User: Here are a 66-residue minibinder and its target, a DKNYY domain-containing protein from Capnocytophaga sputigena, possibly just one domain of it.

Target: MIDMNELVRKYGISYNEYTINKVAGTVAYAKELIKEADAATFEVLKNPYYGFTQMVNKRPDYIFSDTYTAYAKDKKNVYYQGKCIKGVTPATIELVDPLHIKTTQQVFFENTLIANADALTFRTLNGGYARDKHRYYKDGKEISSEDNQLKEFFKTQM

Starting binder: QYFNPDDIDLSGLSDSQKRQIDEAKQAWVNEVLEAEAKGGSVEANAPFVKRKLREMMQRIGRIKAQ

Predicted complex (target, then binder):
């Protein structure tokens, strides 16, 4: 019988975490240096659902950062899992949930732009599902409102 | 440093909730093994494996909220 811990080790699954060393002036994600990071202004973004009860807040990245997300920013850049998100500045962002960030005009899943998403009405539904006033999404990709997996997802919300 | 499934807090959960959590863990294990059986390398499967773990944790959160 294959132990879950064996697979965790085999795939190198670790807790999401940044290491900020303000004395050395370095930032790392999972022990890999982020060359462009400004350690003096570096801030890891908090899970906006932290502190809600489990009955209300079913967070999609629960085990990897109950308090904090894999999103971070410094004075110049925004990061997901230690990688700079192109086309976004720290002053313009709103963290929607642990997997989505948005500006007034754009929505990202992790660090990837969601084509044609309506940032003003975009909201997340759990399980990697999201919607805006025009479309449904799964993991940043448009899906049909008649998608069978989406229908099954809504059954578990009742 | 590695993720530890035993860190999942089971305090105050019913036997039914604990059983459902075990089922969610087993489902993740099975999904990973199925991907490996299709011949995927560790490197090739890693994004899938990590995404499925995240989905497992969301399911566990829903079970805890019952």
């Amino acid at each position: 019988m294959i132990d879950m811990n064996e697979l965790v080790r085999k795939y190198g699954i670790s807790y999401n975490e940044y290491t900020i060393n303000k004395v050395a002036g370095t930032v790392a994600y999972a022990k890999e240096l982020i060359k462009e990071a400004d350690a003096a202004t570096f801030e890891v973004l908090k899970n906006p659902y932290y502190g809600f009860t489990q009955m209300v807040n079913k967070r999609p990245d629960y085990i990897f950062s109950d308090t904090y997300t894999a999103y971070a920013k410094d004075k110049k850049n925004v990061y997901y899992q230690g990688k700079c998100i192109k086309g976004v500045t720290p002053a313009t962002i709103e963290l929607v949930d642990p997997l989505h960030i948005k500006t007034t005009q754009q929505v990202f899943f992790e660090n990837t732009l969601i084509a044609n998403a309506d940032a003003l009405t975009f909201r997340t539904l759990n399980g990697g599902y999201a919607r805006d006033k025009h479309r449904y999404y799964k993991d940043g990709k448009e899906i049909s409102s008649e998608d069978n997996q989406l229908k099954e997802f809504f059954k578990t919300q009742m | 440093q590695y993720f530890n499934p035993d860190d999942i807090d089971l305090s105050g959960l019913s036997d039914s909730q604990k059983r459902q959590i075990d089922e969610a863990k087993q489902a993740w294990v099975n999904e990973v093994l199925e991907a490996e059986a299709k011949g995927g390398s560790v490197e090739a499967n890693a994004p899938f494996v990590k995404r499925k773990l995240r989905e497992m944790m969301q399911r566990i959160g829903r079970i805890k909220a019952q």

How does the binder sit?

Advisor: It has no reliably predicted placement on the target. All structures and effects here come from a structural model, so they are plausible predictions, unverified by measurement. Each candidate is compared with the incumbent, the best binder so far.

User: L53 and Q58, in the binder's second helix, have no defined partners yet. Will the target be bound less tightly after L53F/Q58A?

Advisor: No, far more tightly, the model predicts, and this becomes the incumbent. F53 packs against target I13, and A58 against target P98. An aromatic ring and a small methyl group probably suit these hydrophobic spots, though their contributions can't be separated.

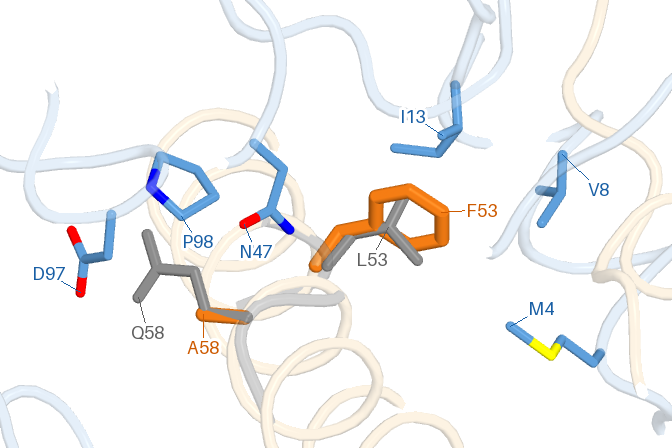
L53F/Q58A near target I13 and P98, with the old binder overlaid on the new pose, old side chains gray, new ones orange and target residues blue. In every panel, a dashed line is a polar contact in that particular model; the text goes by what most predictions agree on, which may be fewer bonds.

User: E36, in the first helix, forms a salt bridge with target K10 and both hydrogen-bonds to and rests against target Y11. Is binding preserved in the E36Y variant?

Advisor: No, predicted binding is greatly reduced, and the binder loses its defined placement. Tyrosine is bulkier and cannot pair charges with the lysine, which likely removes an anchor.

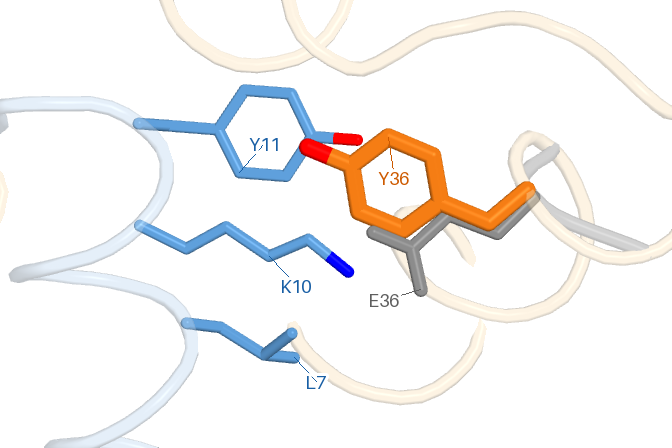
E36Y overlaid on the incumbent's pose, near target L7, K10 and Y11.

User: R59, in the second helix, lies against target N126. Is the binder worse than the incumbent after R59K?

Advisor: Yes, it is predicted to bind much worse. K59 finds no lasting partner. Binder R51 and R62 gain contacts, but F3 leaves target V8 and E55 leaves target G127. The charge is unchanged, so arginine's reach and flat tip probably matter.

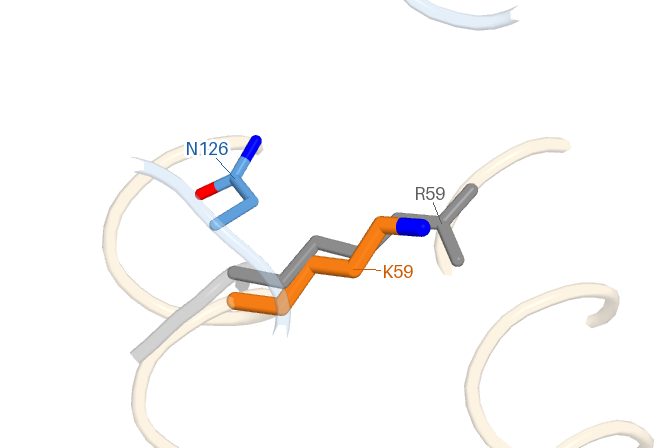
R59K beside target N126.

User: In that helix, K50 grazes target Y11, G12, I13 and E17, F53 meets target I13, and R54 meets target L99. Is K50L/F53L/R54E stronger or weaker than the incumbent?

Advisor: Far weaker in the model, and the binder moves. Both leucines touch target I13, and L50 also reaches target Y50, but E54 has no stable partner and binder R51 loses target F109 and E110. Reversing a charge near acidic target residues may contribute, but no substitution is isolated.

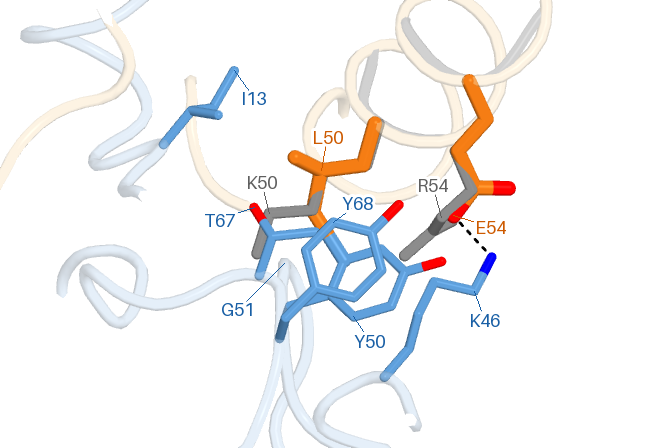
K50L and R54E near target I13 and Y50, with the old binder overlaid on the new pose.

User: K52 sits near the like-charged target K138, and M57 brushes target N47. R62 touches target Y49, pairs with D97 and hydrogen-bonds to T124 and N126. Does K52N/M57L/R62Y improve or spoil binding?

Advisor: It is predicted to spoil it badly, leaving no reliable placement. Losing R62's polar network is a plausible cause, although the other substitutions may share the blame.

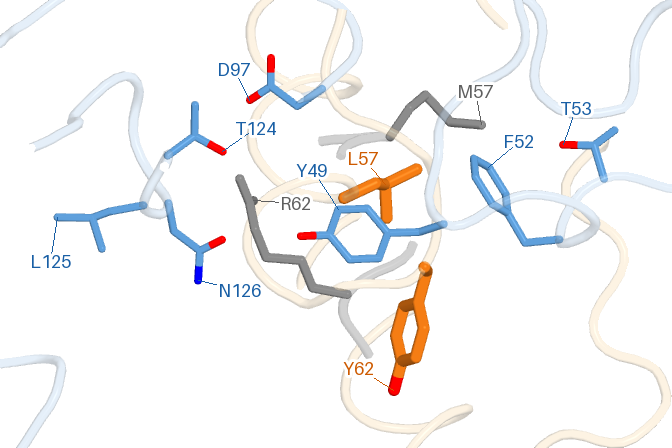
M57L and R62Y overlaid on the incumbent's pose, near target Y49, D97, T124 and N126.

User: Take K52 alone, with its positive charge near target K138. Will the target be bound less tightly after K52L?

Advisor: Yes, less tightly, by prediction. L52 makes no persistent contact, and binder E55 loses target G127, while R62 gains contacts with target L125 and N126. Relieving repulsion might be expected to help, and the contacts don't clearly explain the decline.

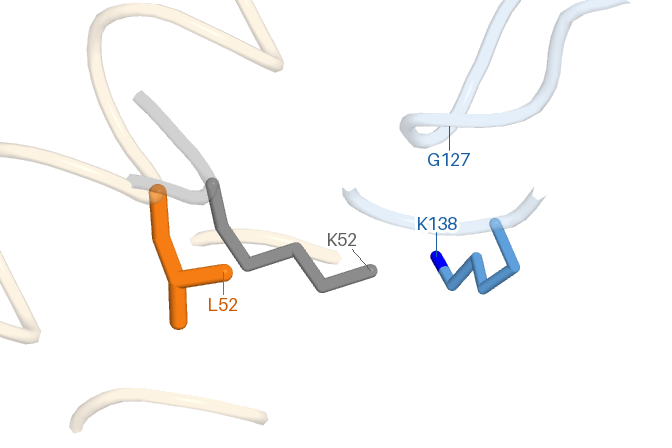
K52L near target G127 and K138.

User: K25, in the first helix, touches target M4. In the second, R59 meets target N126 and K64 skims target G51, F52 and T53. Is binding preserved in K25E/R59K/K64E?

Advisor: No, computed binding falls sharply and the pose changes. E25 keeps target M4, but K59 and E64 lack partners, and binder N4 and D7 lose hydrogen bonds to target Y15. R59K is costly by itself, so the charge reversals can't be judged.

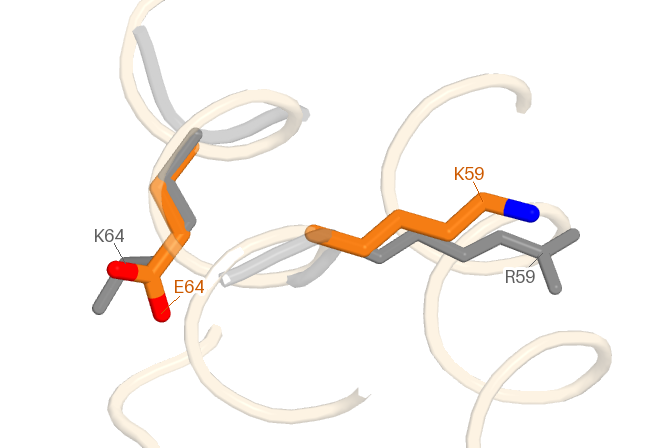
R59K and K64E, with the old binder overlaid on the new pose and no target residue close enough to draw.

User: P5, in the binder's opening loop, touches target M4 and N5. In the second helix, V42 meets target K10 and Y11, and A58 meets target P98. Is the binder worse after P5F/V42A/A58Q?

Advisor: Yes, much worse in the prediction. A42 keeps its partners, F5 adds target V8 and a backbone hydrogen bond to target N5, and Q58 adds target Y50 and a hydrogen bond to D97. However, binder W28 loses target M4 and V8, and L33 loses target L7. The new contacts may come at the expense of better hydrophobic packing.

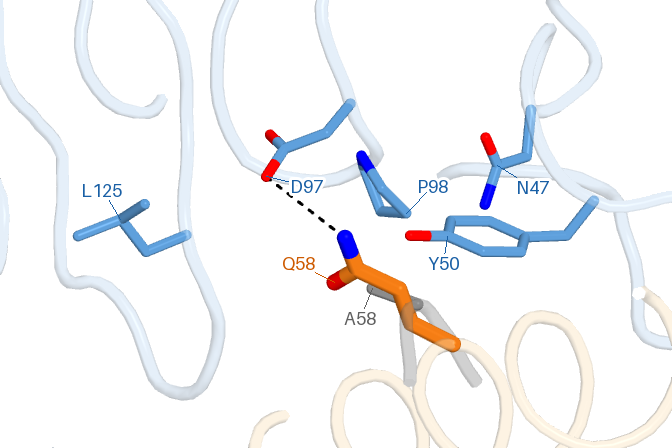
A58Q near target Y50, D97 and P98.

User: Consider only A58, against target P98. Is A58Y stronger or weaker than the incumbent?

Advisor: Much weaker, as modelled. Y58 touches target Y49, D97, P98 and N126, but binder R62 loses its bonds to target D97 and T124, and R51 leaves target F109. The ring probably crowds out R62.

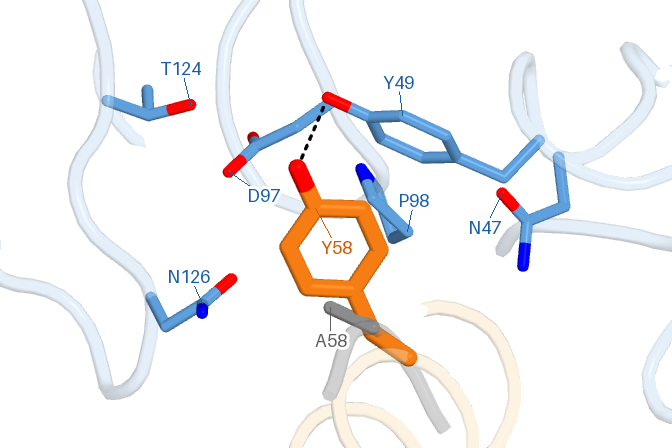
A58Y among target Y49, D97, P98 and N126.

User: S16 and R19, in the first helix, have no regular partners, while N45, in the second, touches target Y11. Does S16D/R19Q/N45L improve or spoil binding?

Advisor: It improves predicted binding, and all three substitutions join the incumbent. D16 and Q19 stay off the interface, L45 rests on target Y11, and binder R62 gains a hydrogen bond to the backbone of target L125. Leucine may suit the aromatic ring better than asparagine, but the credit can't be assigned.

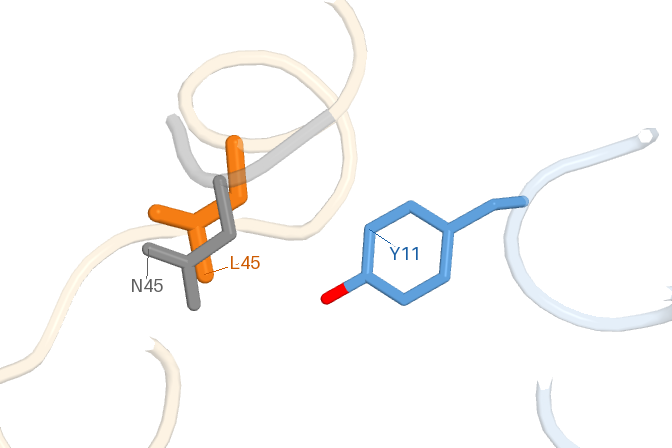
N45L beside target Y11.

User: In the second helix, R51 lies on target F109 and pairs with target E110, while A65 touches target Y49. Will the target be bound less tightly after R51K/A65H?

Advisor: Yes, the model expects looser binding. H65 keeps target Y49, while K51 switches to target L99 and a salt bridge with D139. Arginine may span the aromatic and acidic site better, though H65 could also contribute.

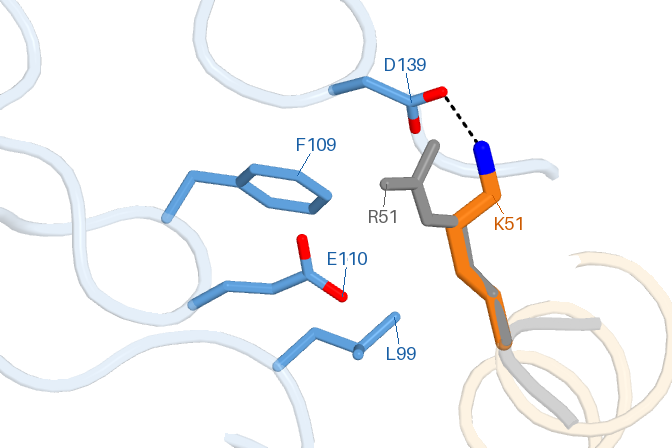
R51K near target L99, F109, E110 and D139.

User: G61, in the same helix, only just reaches target Y49 and Y50. Is binding preserved with G61A?

Advisor: No, it is predicted to drop steeply. A61 presses against target Y49, and binder A58 loses a contact with target D97. Even a methyl group may hold the helix too far from the surface.

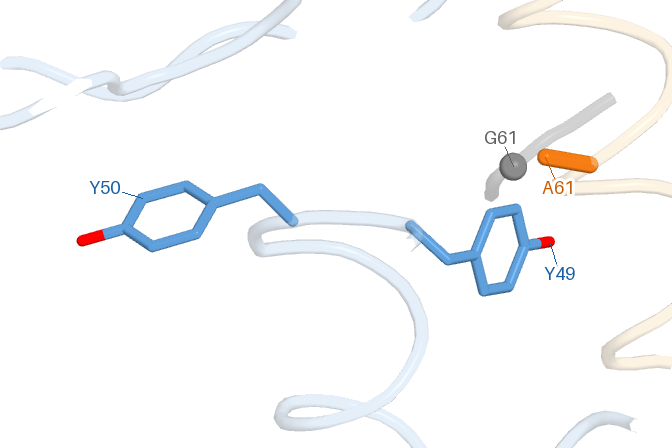
G61A beside target Y49 and Y50.

User: In the first helix, W28 nestles among target M4, L7, V8 and I13, and E36 holds target K10 and Y11. Is the binder worse after W28F/E36Y?

Advisor: Yes, far worse by prediction, with no dependable pose. E36Y alone has the same effect, so this says little about the smaller ring at 28.

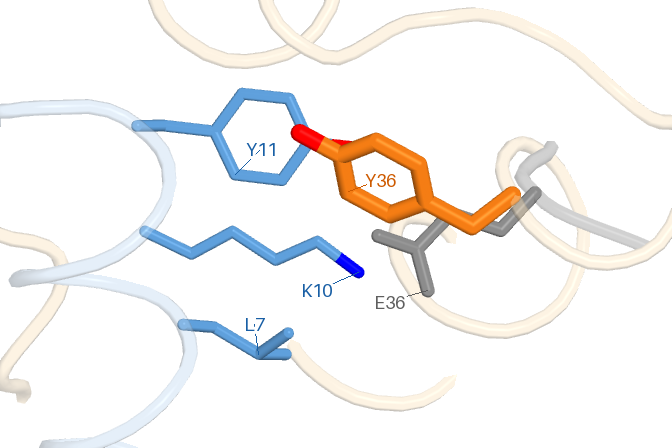
E36Y overlaid on the incumbent's pose, near target L7, K10 and Y11.

User: Q26, also in the first helix, has no lasting target contact. Is Q26I stronger or weaker than the incumbent?

Advisor: Weaker in the model. I26 has no lasting partner either, so contacts don't explain it. An exposed, branched hydrophobic residue may suit the helix less well.

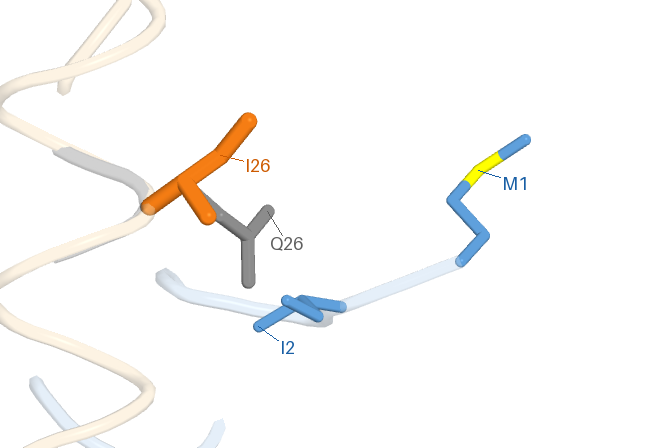
Q26I with target M1 and I2.

User: A46, in the second helix, just brushes target Y11. Does A46L improve or spoil binding?

Advisor: It is predicted to improve it, making this the incumbent. L46 takes over from binder L45 in packing against target Y11, and binder R54 gains hydrogen bonds to target Y80 and Q81. The longer side chain probably fills space beside the ring and seats the helix better.

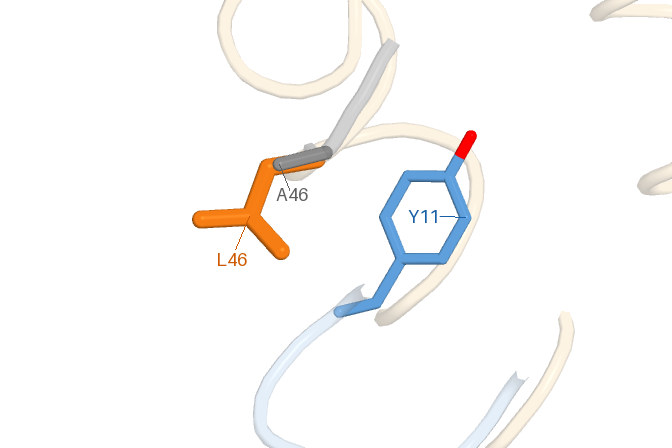
A46L beside target Y11.

User: F3, in the opening loop, contacts target V8, I13, S14 and Y15, with a backbone hydrogen bond to I13. A35, in the first helix, has no partner, and L46 meets target Y11. Will the target be bound less tightly after F3I/A35K/L46A?

Advisor: Yes, predicted binding weakens. I3 keeps the backbone bond but loses target V8, K35 finds no partner, and A46 hardly reaches target Y11, which binder L45 covers again. Undoing A46L could account for the decline, so F3I's share is uncertain.

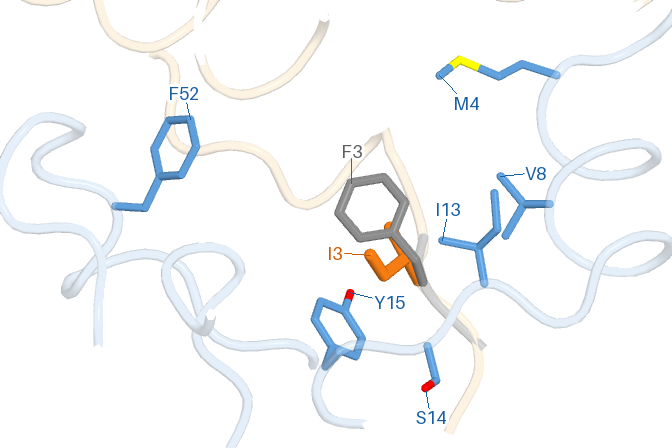
F3I near target V8, I13, S14 and Y15.

User: D16 has no partner, L46 rests on target Y11, and A58 on target D97 and P98. Is binding preserved in D16S/L46A/A58Q?

Advisor: No, it is greatly reduced in the prediction, and the binder shifts. S16 stays unengaged, A46 only grazes target Y11, and Q58 meets target Y50 instead. Binder F3 loses target V8 and S14, and R51 loses its salt bridge to target E110. Crowding at 58 plausibly adds to the lost packing at 46.

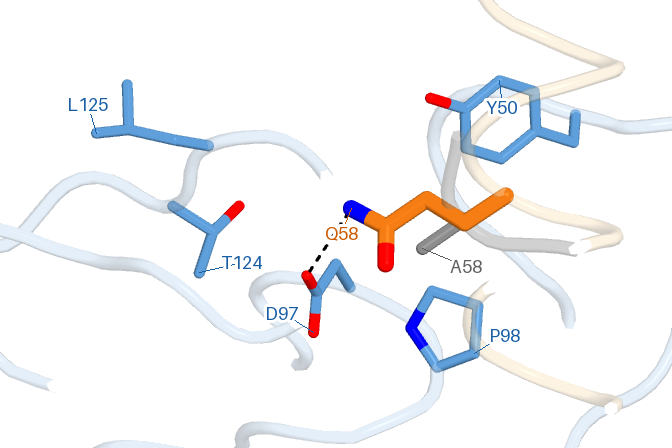
A58Q near target Y50, D97 and P98.

User: L45 now skims target Y11. E55 lies on target G127 and G128, near the like-charged D139, and A58 meets target D97 and P98. Is the binder worse after L45F/E55S/A58L?

Advisor: Yes, it is expected to bind much worse, and its placement becomes uncertain. This fits the idea that 58 lacks room, although any of these substitutions could contribute.

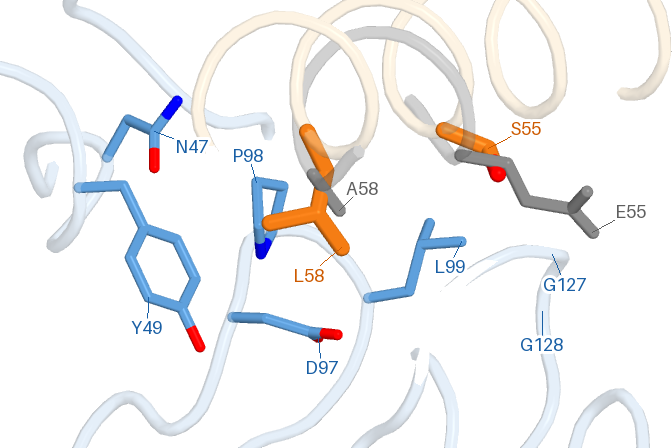
E55S and A58L overlaid on the incumbent's pose, near target D97, P98, G127 and G128.

User: M57, in the second helix, lightly touches target N47, Y50 and P98. Is M57R stronger or weaker than the incumbent?

Advisor: Far weaker, the model predicts. R57 reaches target F64 and hydrogen-bonds to the backbone of target T67 and Y68, but binder F3 loses target S14 and R54 loses its hydrogen bond to target Q81. Accommodating the long, charged side chain may strain the rest of the interface.

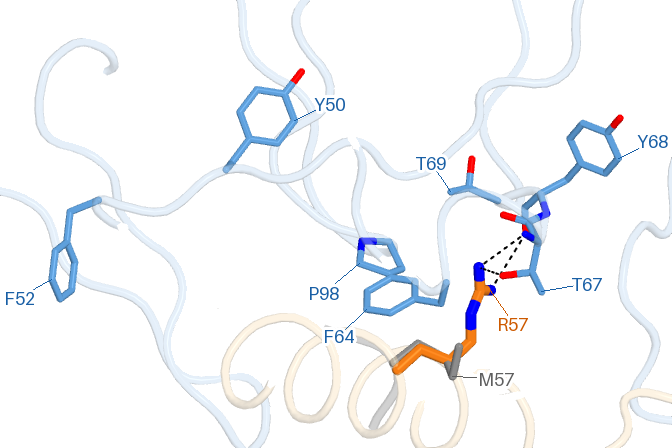
M57R near target F64, T67 and Y68.

User: Which design is best overall?

Advisor: The one carrying S16D/R19Q/N45L/A46L/L53F/Q58A. It is predicted to bind far better than the start, with a well-defined interface.

Final binder: QYFNPDDIDLSGLSDDQKQQIDEAKQAWVNEVLEAEAKGGSVEALLPFVKRKFREMMARIGRIKAQ

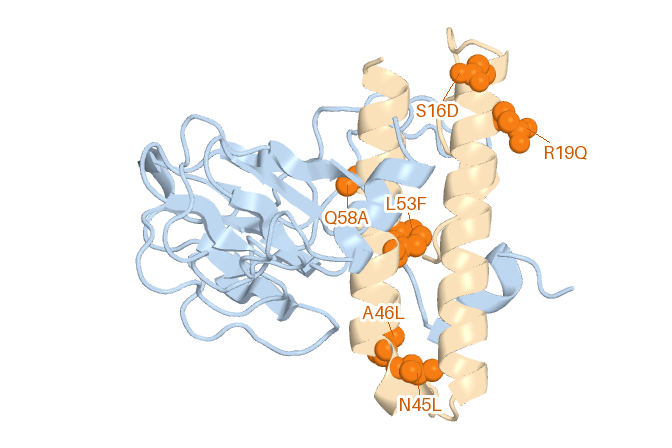
The whole final complex, with the target pale blue, the binder pale orange and side chains that differ from the start as orange spheres.

User: What does this target want from a binder?

Advisor: The predictions favor hydrophobic cover for target M4, L7, V8, Y11 and I13, supplied by binder F3, W28, V29, V32, L33, V42, L46 and F53. Leucine at 46 has direct support from a single substitution. At the edges, binder E36 supplies an acidic partner for target K10, and the opening loop hydrogen-bonds to target I13 and Y15.

Along the second helix, they favor arginines: R51 by target F109, E110 and D139, R54 by target E17, Y80 and Q81, R59 by target N126, and R62 by target D97 and T124 to N126. Only R59 is tested alone, and lysine does not replace it. Between these, the fit appears to need very small residues, A58 against target D97 and P98, and G61 by target Y49.

The predictions argue against bulk at 58 or 61, tyrosine at 36, arginine at 57, and the hydrophobic substitutions Q26I and K52L. New contacts tend to be a poor trade when they displace existing packing or salt bridges.